Mutational study of a minibinder against a bAvd-like domain-containing protein

The target was a bAvd-like domain-containing protein from the Parcubacteria group, possibly a single domain of it.

Target sequence: MPKRDKFGLHLKVENLCIDVLTIAIDAALAQAIKKKILLYDLRVKVEMLKHLIRLMNELNIIEMKIYIFLEAQLQEISKMATGWIKYLDAEKGVA

Starting binder sequence: DDEEEEEDIENILIDALIEAISEAGEFFKNAVREGFALERGGGLSSEERREILDDLQREADRLMDSILERQRERLEALEEDDDD

The two are predicted to dock like this:
Amino acid sequence: MPKRDKFGLHLKVENLCIDVLTIAIDAALAQAIKKKILLYDLRVKVEMLKHLIRLMNELNIIEMKIYIFLEAQLQEISKMATGWIKYLDAEKGVA
Amino acid sequence: DDEEEEEDIENILIDALIEAISEAGEFFKNAVREGFALERGGGLSSEERREILDDLQREADRLMDSILERQRERLEALEEDDDD
Repeated sequence: MPKRDKFGLHLKVENLCIDVLTIAIDAALAQAIKKKILLYDLRVKVEMLKHLIRLMNELNIIEMKIYIFLEAQLQEISKMATGWIKYLDAEKGVA
Repeated sequence: DDEEEEEDIENILIDALIEAISEAGEFFKNAVREGFALERGGGLSSEERREILDDLQREADRLMDSILERQRERLEALEEDDDD
């Protein structure tokens, strides 16, 4: 695989991590309605990351054990975003 | 030796990848905790809320700058090897 294509995939993943950081701080600052929209967008970015690291493993750029480790990290982020959305829904329905 | 250098470069890229995902994840976990504190905010003054948000913003900026600096360093290293 050409070096440029490998570096391009690494760059794409890192730029998506920047997007996750940006969305996370924006969600912390936003009002509740916008928080949910931002958290749904964050989950989309995490799914894009999961697909990219899967592709990187299929192309032998990263080994299986690294892929499994990164997948678990991304799944944790997704679970926490979902938990935040559920908290916001419960506050609106209960309060 | 040359093959070992190429593996070292790939390991640097993989380490940077792991670090970026891990740092984004840790920041998000912190943002979740601080976000809940801000939402429930029963004991927080306006100044305390602003300080929490400023700290989160500063940390996010630091992490984003770290990722971008690592990218810049790698691009500079590639340009030195590729010869324009």

All structures and outcomes were computed, so each verdict reflects a prediction and not an assay.

(1) The first design carried p.Ile21Leu + p.Gln71Thr. Binder Ile21 had rested against target Val13, Cys17, Leu70 and Leu74, while binder Gln71 touched target Leu11 and hydrogen-bonded to Glu14 and Asn15. Predicted binding worsened greatly. No reliable complex emerged; the shorter threonine may have been unable to reach glutamine's partners, although neither mutation was tested alone.

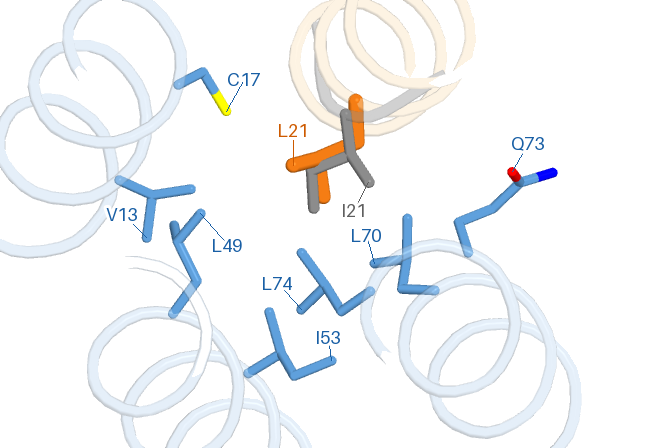
The p.Ile21Leu site near target Val13, Cys17, Leu70 and Leu74, with the old side chain gray, the new one orange and target residues blue. These views use one predicted model apiece and draw its polar contacts as dashes; a bond that most other predictions lack is treated as absent in the text.

(2) In p.Glu10Gln + p.Leu56Ala + p.Leu68Phe, the original glutamate had formed a salt bridge with target Lys6, and the leucines had met target Ile25 and Ile18, respectively. The predicted outcome was a large loss of affinity. The binder could not be placed with confidence, leaving lost charge, reduced nonpolar surface and crowding as possible causes.

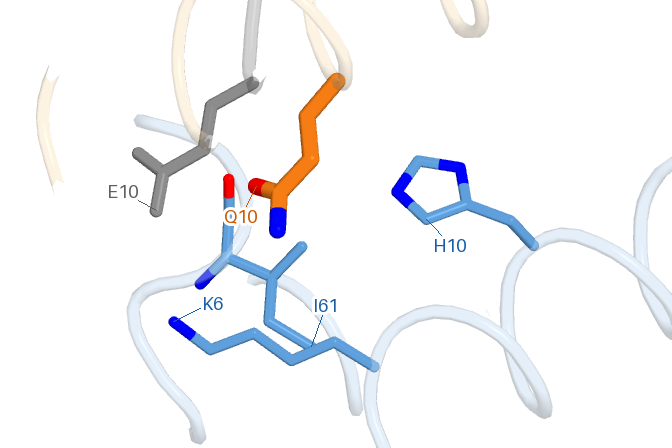
The p.Glu10Gln site with target Lys6, His10 and Ile61.

(3) The mutation p.Asp82Glu lengthened a residue near the binder's C-terminus that had no stable target contact. With it installed, the binder was predicted to be about equivalent, and it was not kept. Glu82 formed a salt bridge with target Arg4, perhaps too exposed to solvent to contribute much.

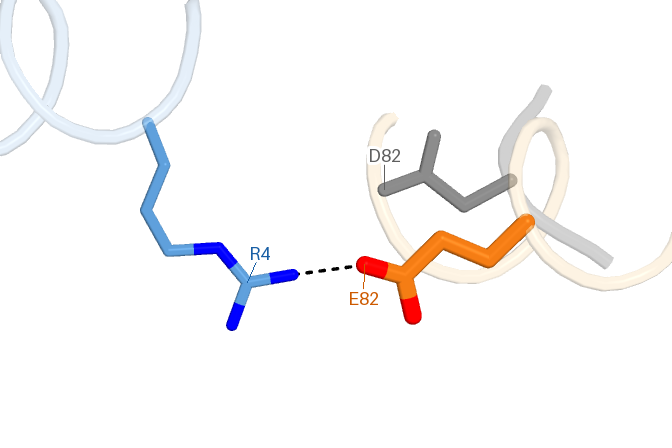
The p.Asp82Glu site with target Arg4.

(4) Next came p.Ala20Tyr + p.Phe28His + p.Leu78Met. Binder Ala20 had touched target Cys17, and Leu78 target Phe7, while binder Phe28 lay among target Ala24, Leu39, Leu42, Ile77, Met80, Ala81 and Trp84. The model expected binding to fall sharply. It found no dependable pose; polar histidine in a hydrophobic pocket and bulky tyrosine in alanine's space were both plausible liabilities.

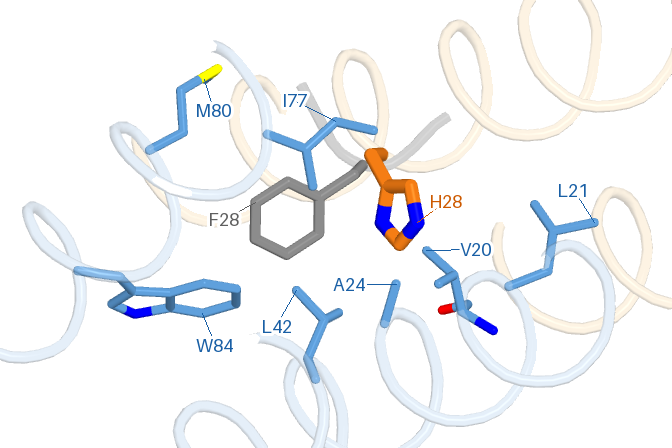
The p.Phe28His variant overlaid on the earlier design's pose, with target Ala24, Leu42, Ile77, Met80 and Trp84.

(5) The combination p.Lys29Ile + p.Ala60Ile + p.Ile67Tyr altered residues that had contacted, in order, target Met80, Ile25, and Glu14 with Ile18. The predicted consequence for complex formation was a large loss. The pose became uncertain, possibly because larger side chains at binder positions 60 and 67 crowded the second helix against the target.

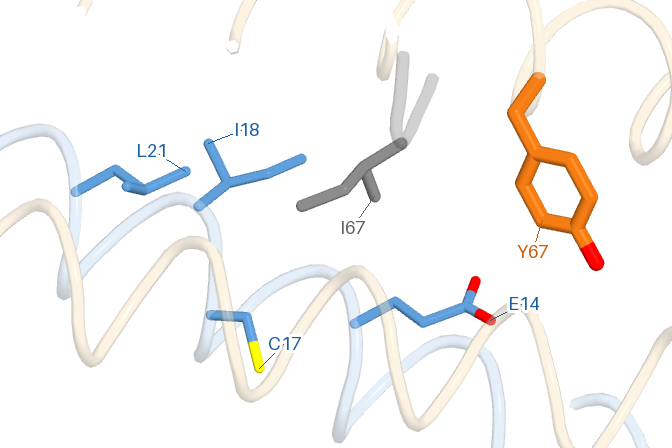
The p.Ile67Tyr variant overlaid on the earlier design's pose, with target Glu14, Cys17, Ile18 and Leu21.

(6) In p.Ile14Val + p.Lys29Tyr, binder Ile14 had only grazed target His10, Ile61, Ile62 and Ile66, and Lys29 had leaned on target Met80. Relative to the starting design, still the best so far, the pair was predicted to strongly disfavor complex formation. Val14 nevertheless packed against target Ile62 and Ile66, and Tyr29 still met Met80, so the contacts did not explain the result.

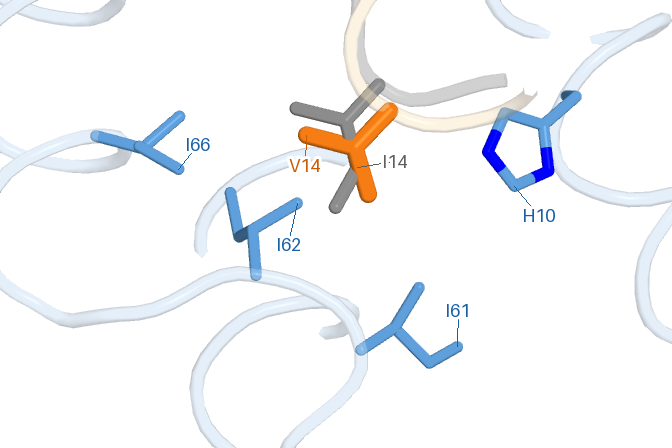
The p.Ile14Val site with target His10, Ile61, Ile62 and Ile66.

(7) The mutation p.Leu13Met replaced a leucine lying against target Phe7 and His10. Predicted binding improved, making this the best design so far. Met13 kept both partners and added a backbone hydrogen bond to His10, while binder Ala20 and Arg74 gained contact with target Glu14 and Phe7, respectively. Flexible, unbranched methionine may have let the helices settle closer.

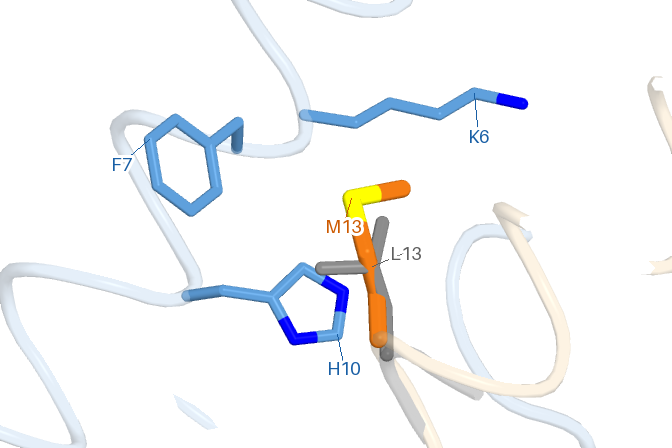
The p.Leu13Met site with target Lys6, Phe7 and His10.

(8) The Met13 design then received p.Glu10Ala + p.Leu17Glu + p.Ile18Val. Binder Glu10 had paired with target Lys6, Leu17 had touched target His10, Val13, Met56 and Leu70, and Ile18 had met target Ile66 and Leu70. A large loss of affinity was predicted. The salt bridge and Met13's hydrogen bond vanished, and Val18 shifted to target Phe69. Glu17 hydrogen-bonded to target His10 but left Met56 and Leu70 and approached the like-charged Glu14. These changes probably acted together.

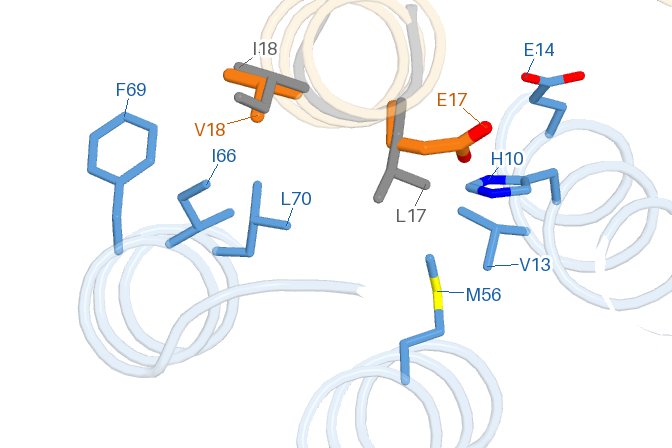
The p.Leu17Glu and p.Ile18Val sites with target His10, Val13, Glu14, Met56, Ile66, Phe69 and Leu70.

(9) In p.Met13Phe + p.Ile18Val + p.Ala24Thr, the old residues had contacted target Phe7 and His10, Ile66 and Leu70, and Leu21, respectively. The resulting binder was predicted to be roughly equivalent and was set aside. Phe13 preserved methionine's contacts, Val18 met target Phe69 and Leu70, and Thr24 added target Cys17 and Val20. Losses elsewhere, including binder Ala20's contacts, may have offset the additions.

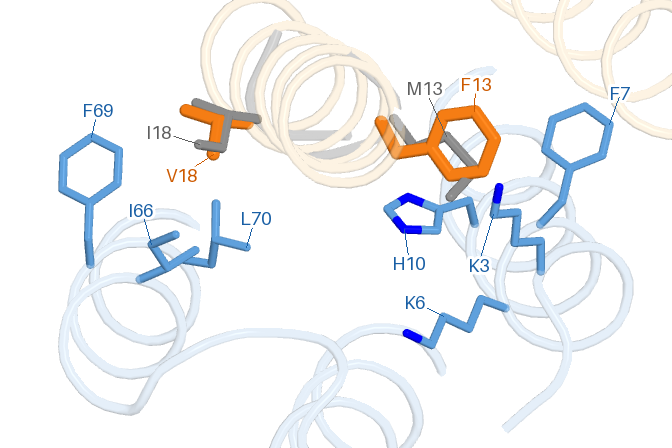
The p.Met13Phe and p.Ile18Val sites with target Phe7, His10, Ile66, Phe69 and Leu70.

(10) The next design carried p.Ala31Lys + p.Leu63Met + p.Glu79Asp. Binder Leu63 had packed against target Leu21, whereas Ala31 only brushed target Ala24 and Trp84, and Glu79 target Arg4. The model expected binding to fall steeply. No trustworthy arrangement was obtained; a long, charged lysine beside nonpolar surface was one possible cause.

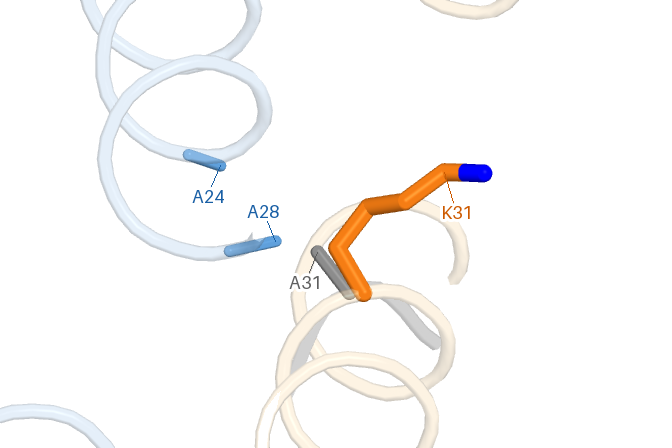
The p.Ala31Lys site with target Ala24 and Ala28.

(11) With p.Met13Val + p.Met64Tyr, the mutations removed one methionine at target Phe7 and His10 and another at target Ile18 and Leu21. Complex formation was predicted to suffer greatly. Tyr64 kept its partners and added hydrogen bonds to target Thr22, but Val13 lost Phe7 and the backbone hydrogen bond, and binder Arg74 also left Phe7. Valine may have been too short for a site that leucine, methionine and phenylalanine all spanned.

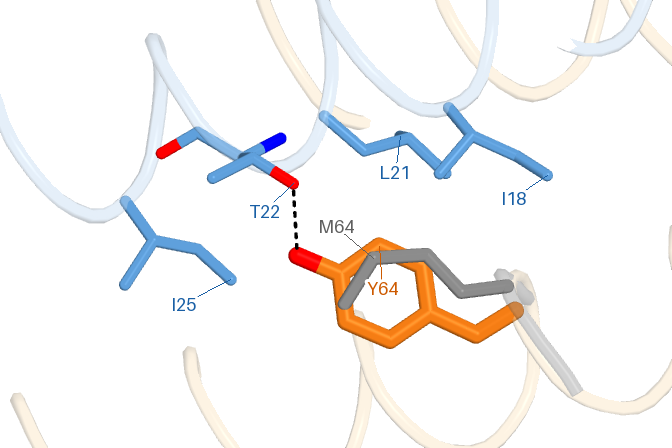
The p.Met64Tyr site with target Ile18, Leu21, Thr22 and Ile25.

(12) The mutation p.Ala16His enlarged a residue in marginal contact with target Glu14. Relative to the best design so far, it seemed to leave predicted complex formation unaffected and was not retained. His16 remained just as peripheral, suggesting that this position had room to spare but little to engage.

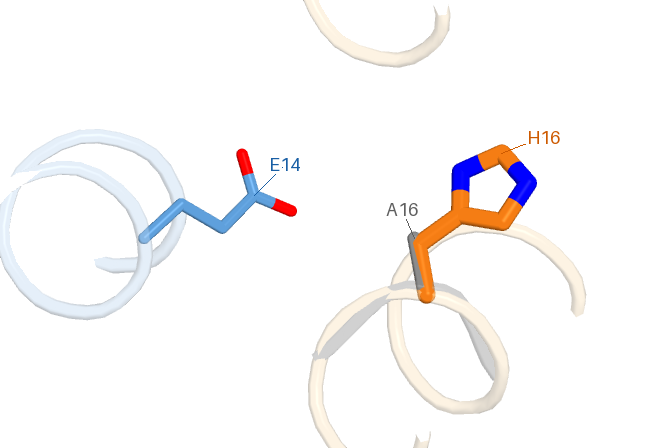
The p.Ala16His site with target Glu14.

(13) In p.Phe28Trp + p.Lys29Gly, the phenylalanine had filled the hydrophobic pocket around target Leu42, Ile77 and Trp84, and the lysine had rested on target Glu76 and Met80. Predicted binding worsened markedly. Trp28 hydrogen-bonded to the backbone of target Val20 but lost Met80 and Ala81, Gly29 scarcely reached Met80, and binder Ser22 lost its hydrogen bond to target Gln73. Either an oversized ring or a helix-weakening glycine could have been responsible.

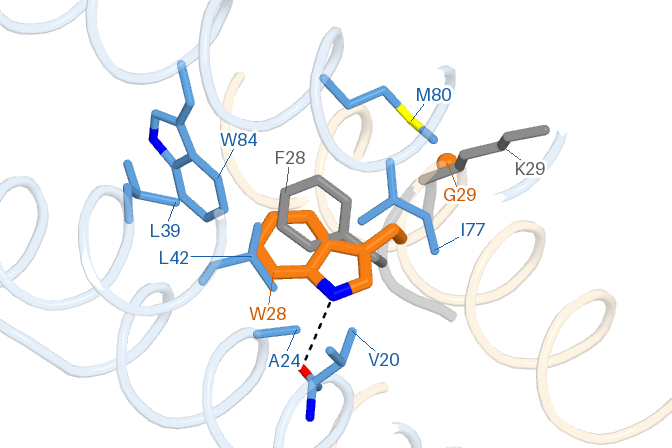
The p.Phe28Trp and p.Lys29Gly sites with target Val20, Ala24, Leu42, Ile77, Met80 and Trp84.

(14) The pair p.Leu38Met + p.Leu68Met replaced leucines that had skimmed target Ala28 and packed against target Ile18, respectively. The predicted outcome was essentially no change in affinity, and neither was kept. Both methionines reproduced the old contacts, as might be expected of similarly sized nonpolar side chains.

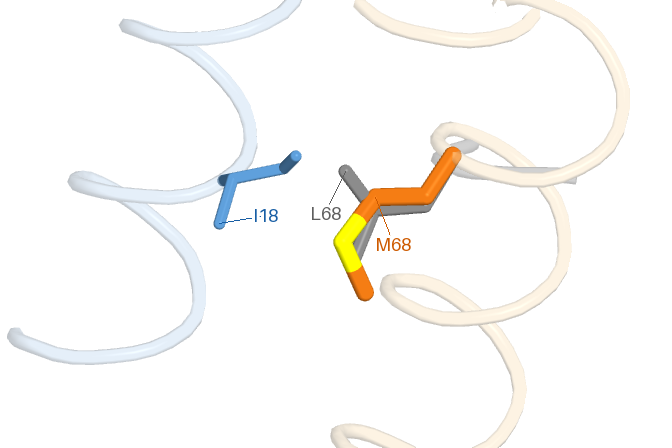
The p.Leu68Met site with target Ile18.

(15) In p.Gly35Val + p.Phe36Ile, binder Gly35 had hardly reached target Trp84, while Phe36 lay against target Trp84 and Tyr87. With these installed, the binder was predicted to be superior and became the best design so far. Val35 packed against target Ala28 and Trp84, while Ile36 retained only Tyr87. Valine may have filled the gap left by glycine, outweighing contacts lost elsewhere, although its contribution was not isolated.

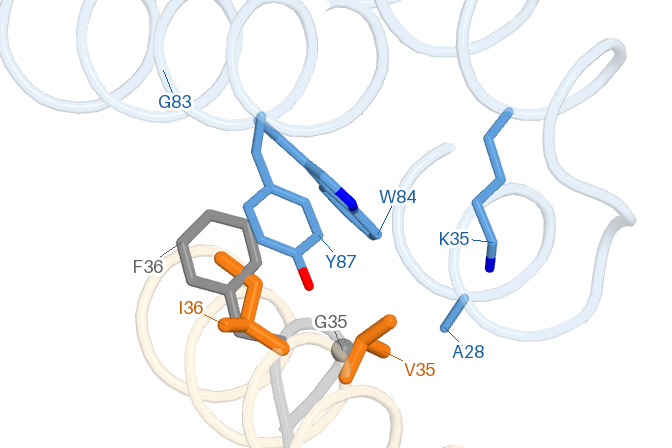
The p.Gly35Val and p.Phe36Ile sites with target Ala28, Trp84 and Tyr87.

(16) That design then received p.Gln57Val + p.Leu75Glu + p.Asp82Glu. Binder Gln57 had touched target Ile25, Leu75 had touched target Phe7, and Asp82 by now formed a salt bridge with target Arg4. The model expected binding to rise, and all three were carried forward. Each kept its partner, while binder Leu17 and Ile21 gained target Ile53, and binder Phe27 gained target Ile25. Nonpolar valine plausibly suited Ile25 better than glutamine did, and p.Asp82Glu alone had earlier made little difference, but credit remained uncertain.

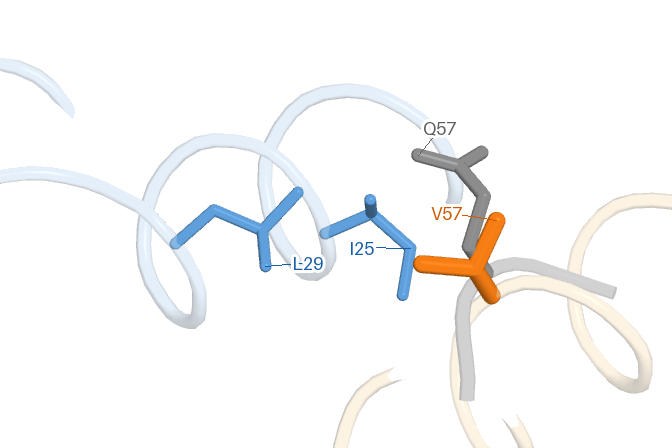
The p.Gln57Val site with target Ile25 and Leu29.

(17) The pair p.Glu10Asp + p.Ile21Val shortened both the partner of target Lys6 and the isoleucine among target Val13, Cys17, Ile53, Leu70 and Leu74. No appreciable difference in complex formation was predicted, and the pair was dropped. Asp10 kept the salt bridge, while Val21 lost Val13 and Ile53, and binder Ser22 lost its bond to target Gln73. The remaining nonpolar contacts apparently sufficed.

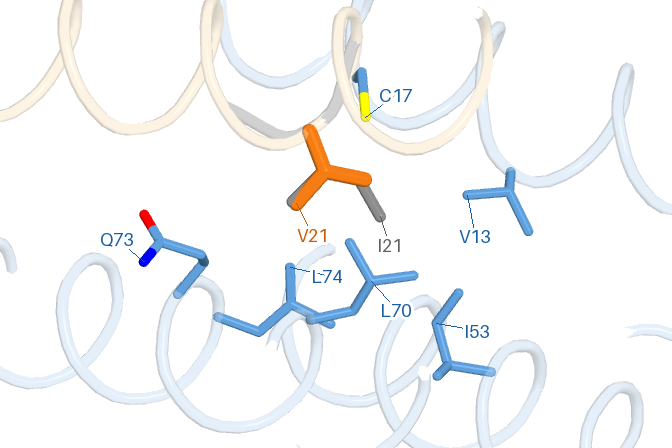
The p.Ile21Val site with target Val13, Cys17, Ile53, Leu70 and Leu74.

(18) Applied alone, p.Glu10Asp again altered the residue paired with target Lys6. Relative to the best design so far, it left predicted complex formation about the same and was not adopted. The salt bridge persisted, suggesting that either acidic side chain could serve.

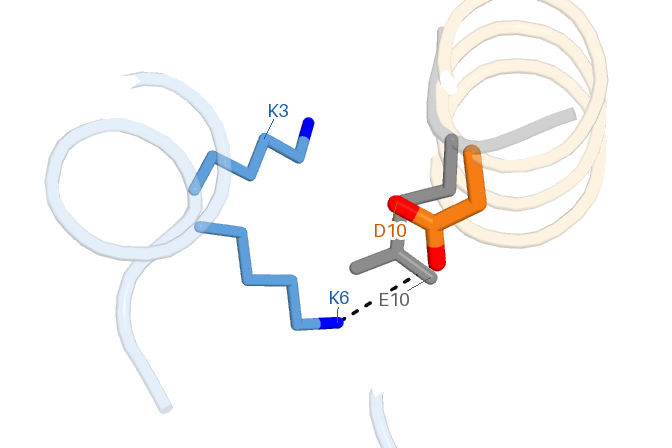
The p.Glu10Asp site with target Lys3 and Lys6.

(19) In p.Leu17Glu + p.Ile21Leu + p.Ser22Gly, binder Leu17 and Ile21 had shared target Val13, Ile53 and Leu70, and Ser22 had hydrogen-bonded to target Gln73. Predicted binding held steady, and the mutations were not kept. Glu17 hydrogen-bonded to target His10 and, through the backbone, Glu14, while retaining Val13 and Met56. Leu21 met target Cys17, Leu70, Gln73 and Leu74, and Gly22 lost serine's bond. The earlier losses involving Glu17 and Leu21 therefore probably depended on their companion mutations or the background design.

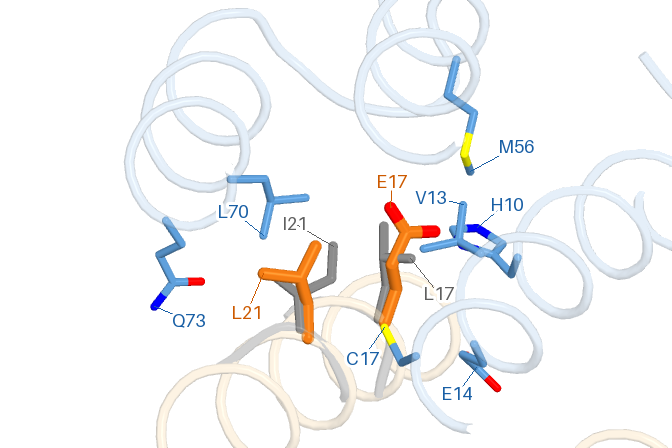
The p.Leu17Glu and p.Ile21Leu sites with target His10, Val13, Glu14, Cys17, Met56, Leu70 and Gln73.

Design 16 was the best overall, carrying p.Leu13Met + p.Gly35Val + p.Phe36Ile + p.Gln57Val + p.Leu75Glu + p.Asp82Glu. It was predicted to bind far better than the starting design, with a confidently modelled interface.

Final binder sequence: DDEEEEEDIENIMIDALIEAISEAGEFFKNAVREVIALERGGGLSSEERREILDDLVREADRLMDSILERQREREEALEEDEDD

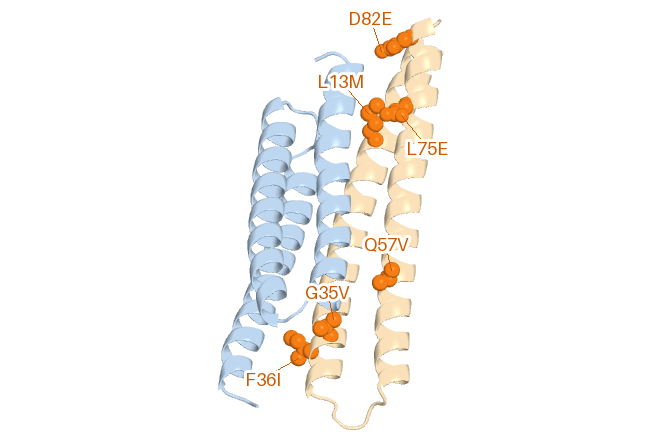
The final complex, with the target pale blue, the binder pale orange and side chains differing from the start as orange spheres.

The predictions favored a largely nonpolar interface spread over both binder helices. On the first, they favored methionine, or possibly phenylalanine, at position 13 against target Phe7 and His10, aliphatic residues at 18 and 21 near target Leu70, and phenylalanine at 28 in the pocket around target Ile77, Met80 and Trp84. Valine at 35 with isoleucine at 36 suited target Trp84 and Tyr87. On the second helix, nonpolar residues at 57, 60, 63, 64, 67 and 68 covered target Ile18, Leu21 and Ile25. Polar contacts completed the interface: an acid at 10 for target Lys6, Gln71 for target Glu14 and Asn15, and Arg74 for target Glu14.

The predictions disfavored designs that removed the charge at binder position 10, shortened 13 to valine, replaced Phe28, Lys29 or Gln71, or enlarged Ala20, Ala31 or Ala60. Each of these changes came with other mutations, so they are cautions rather than isolated effects. An added hydrogen bond or peripheral salt bridge did not in itself ensure better predicted binding.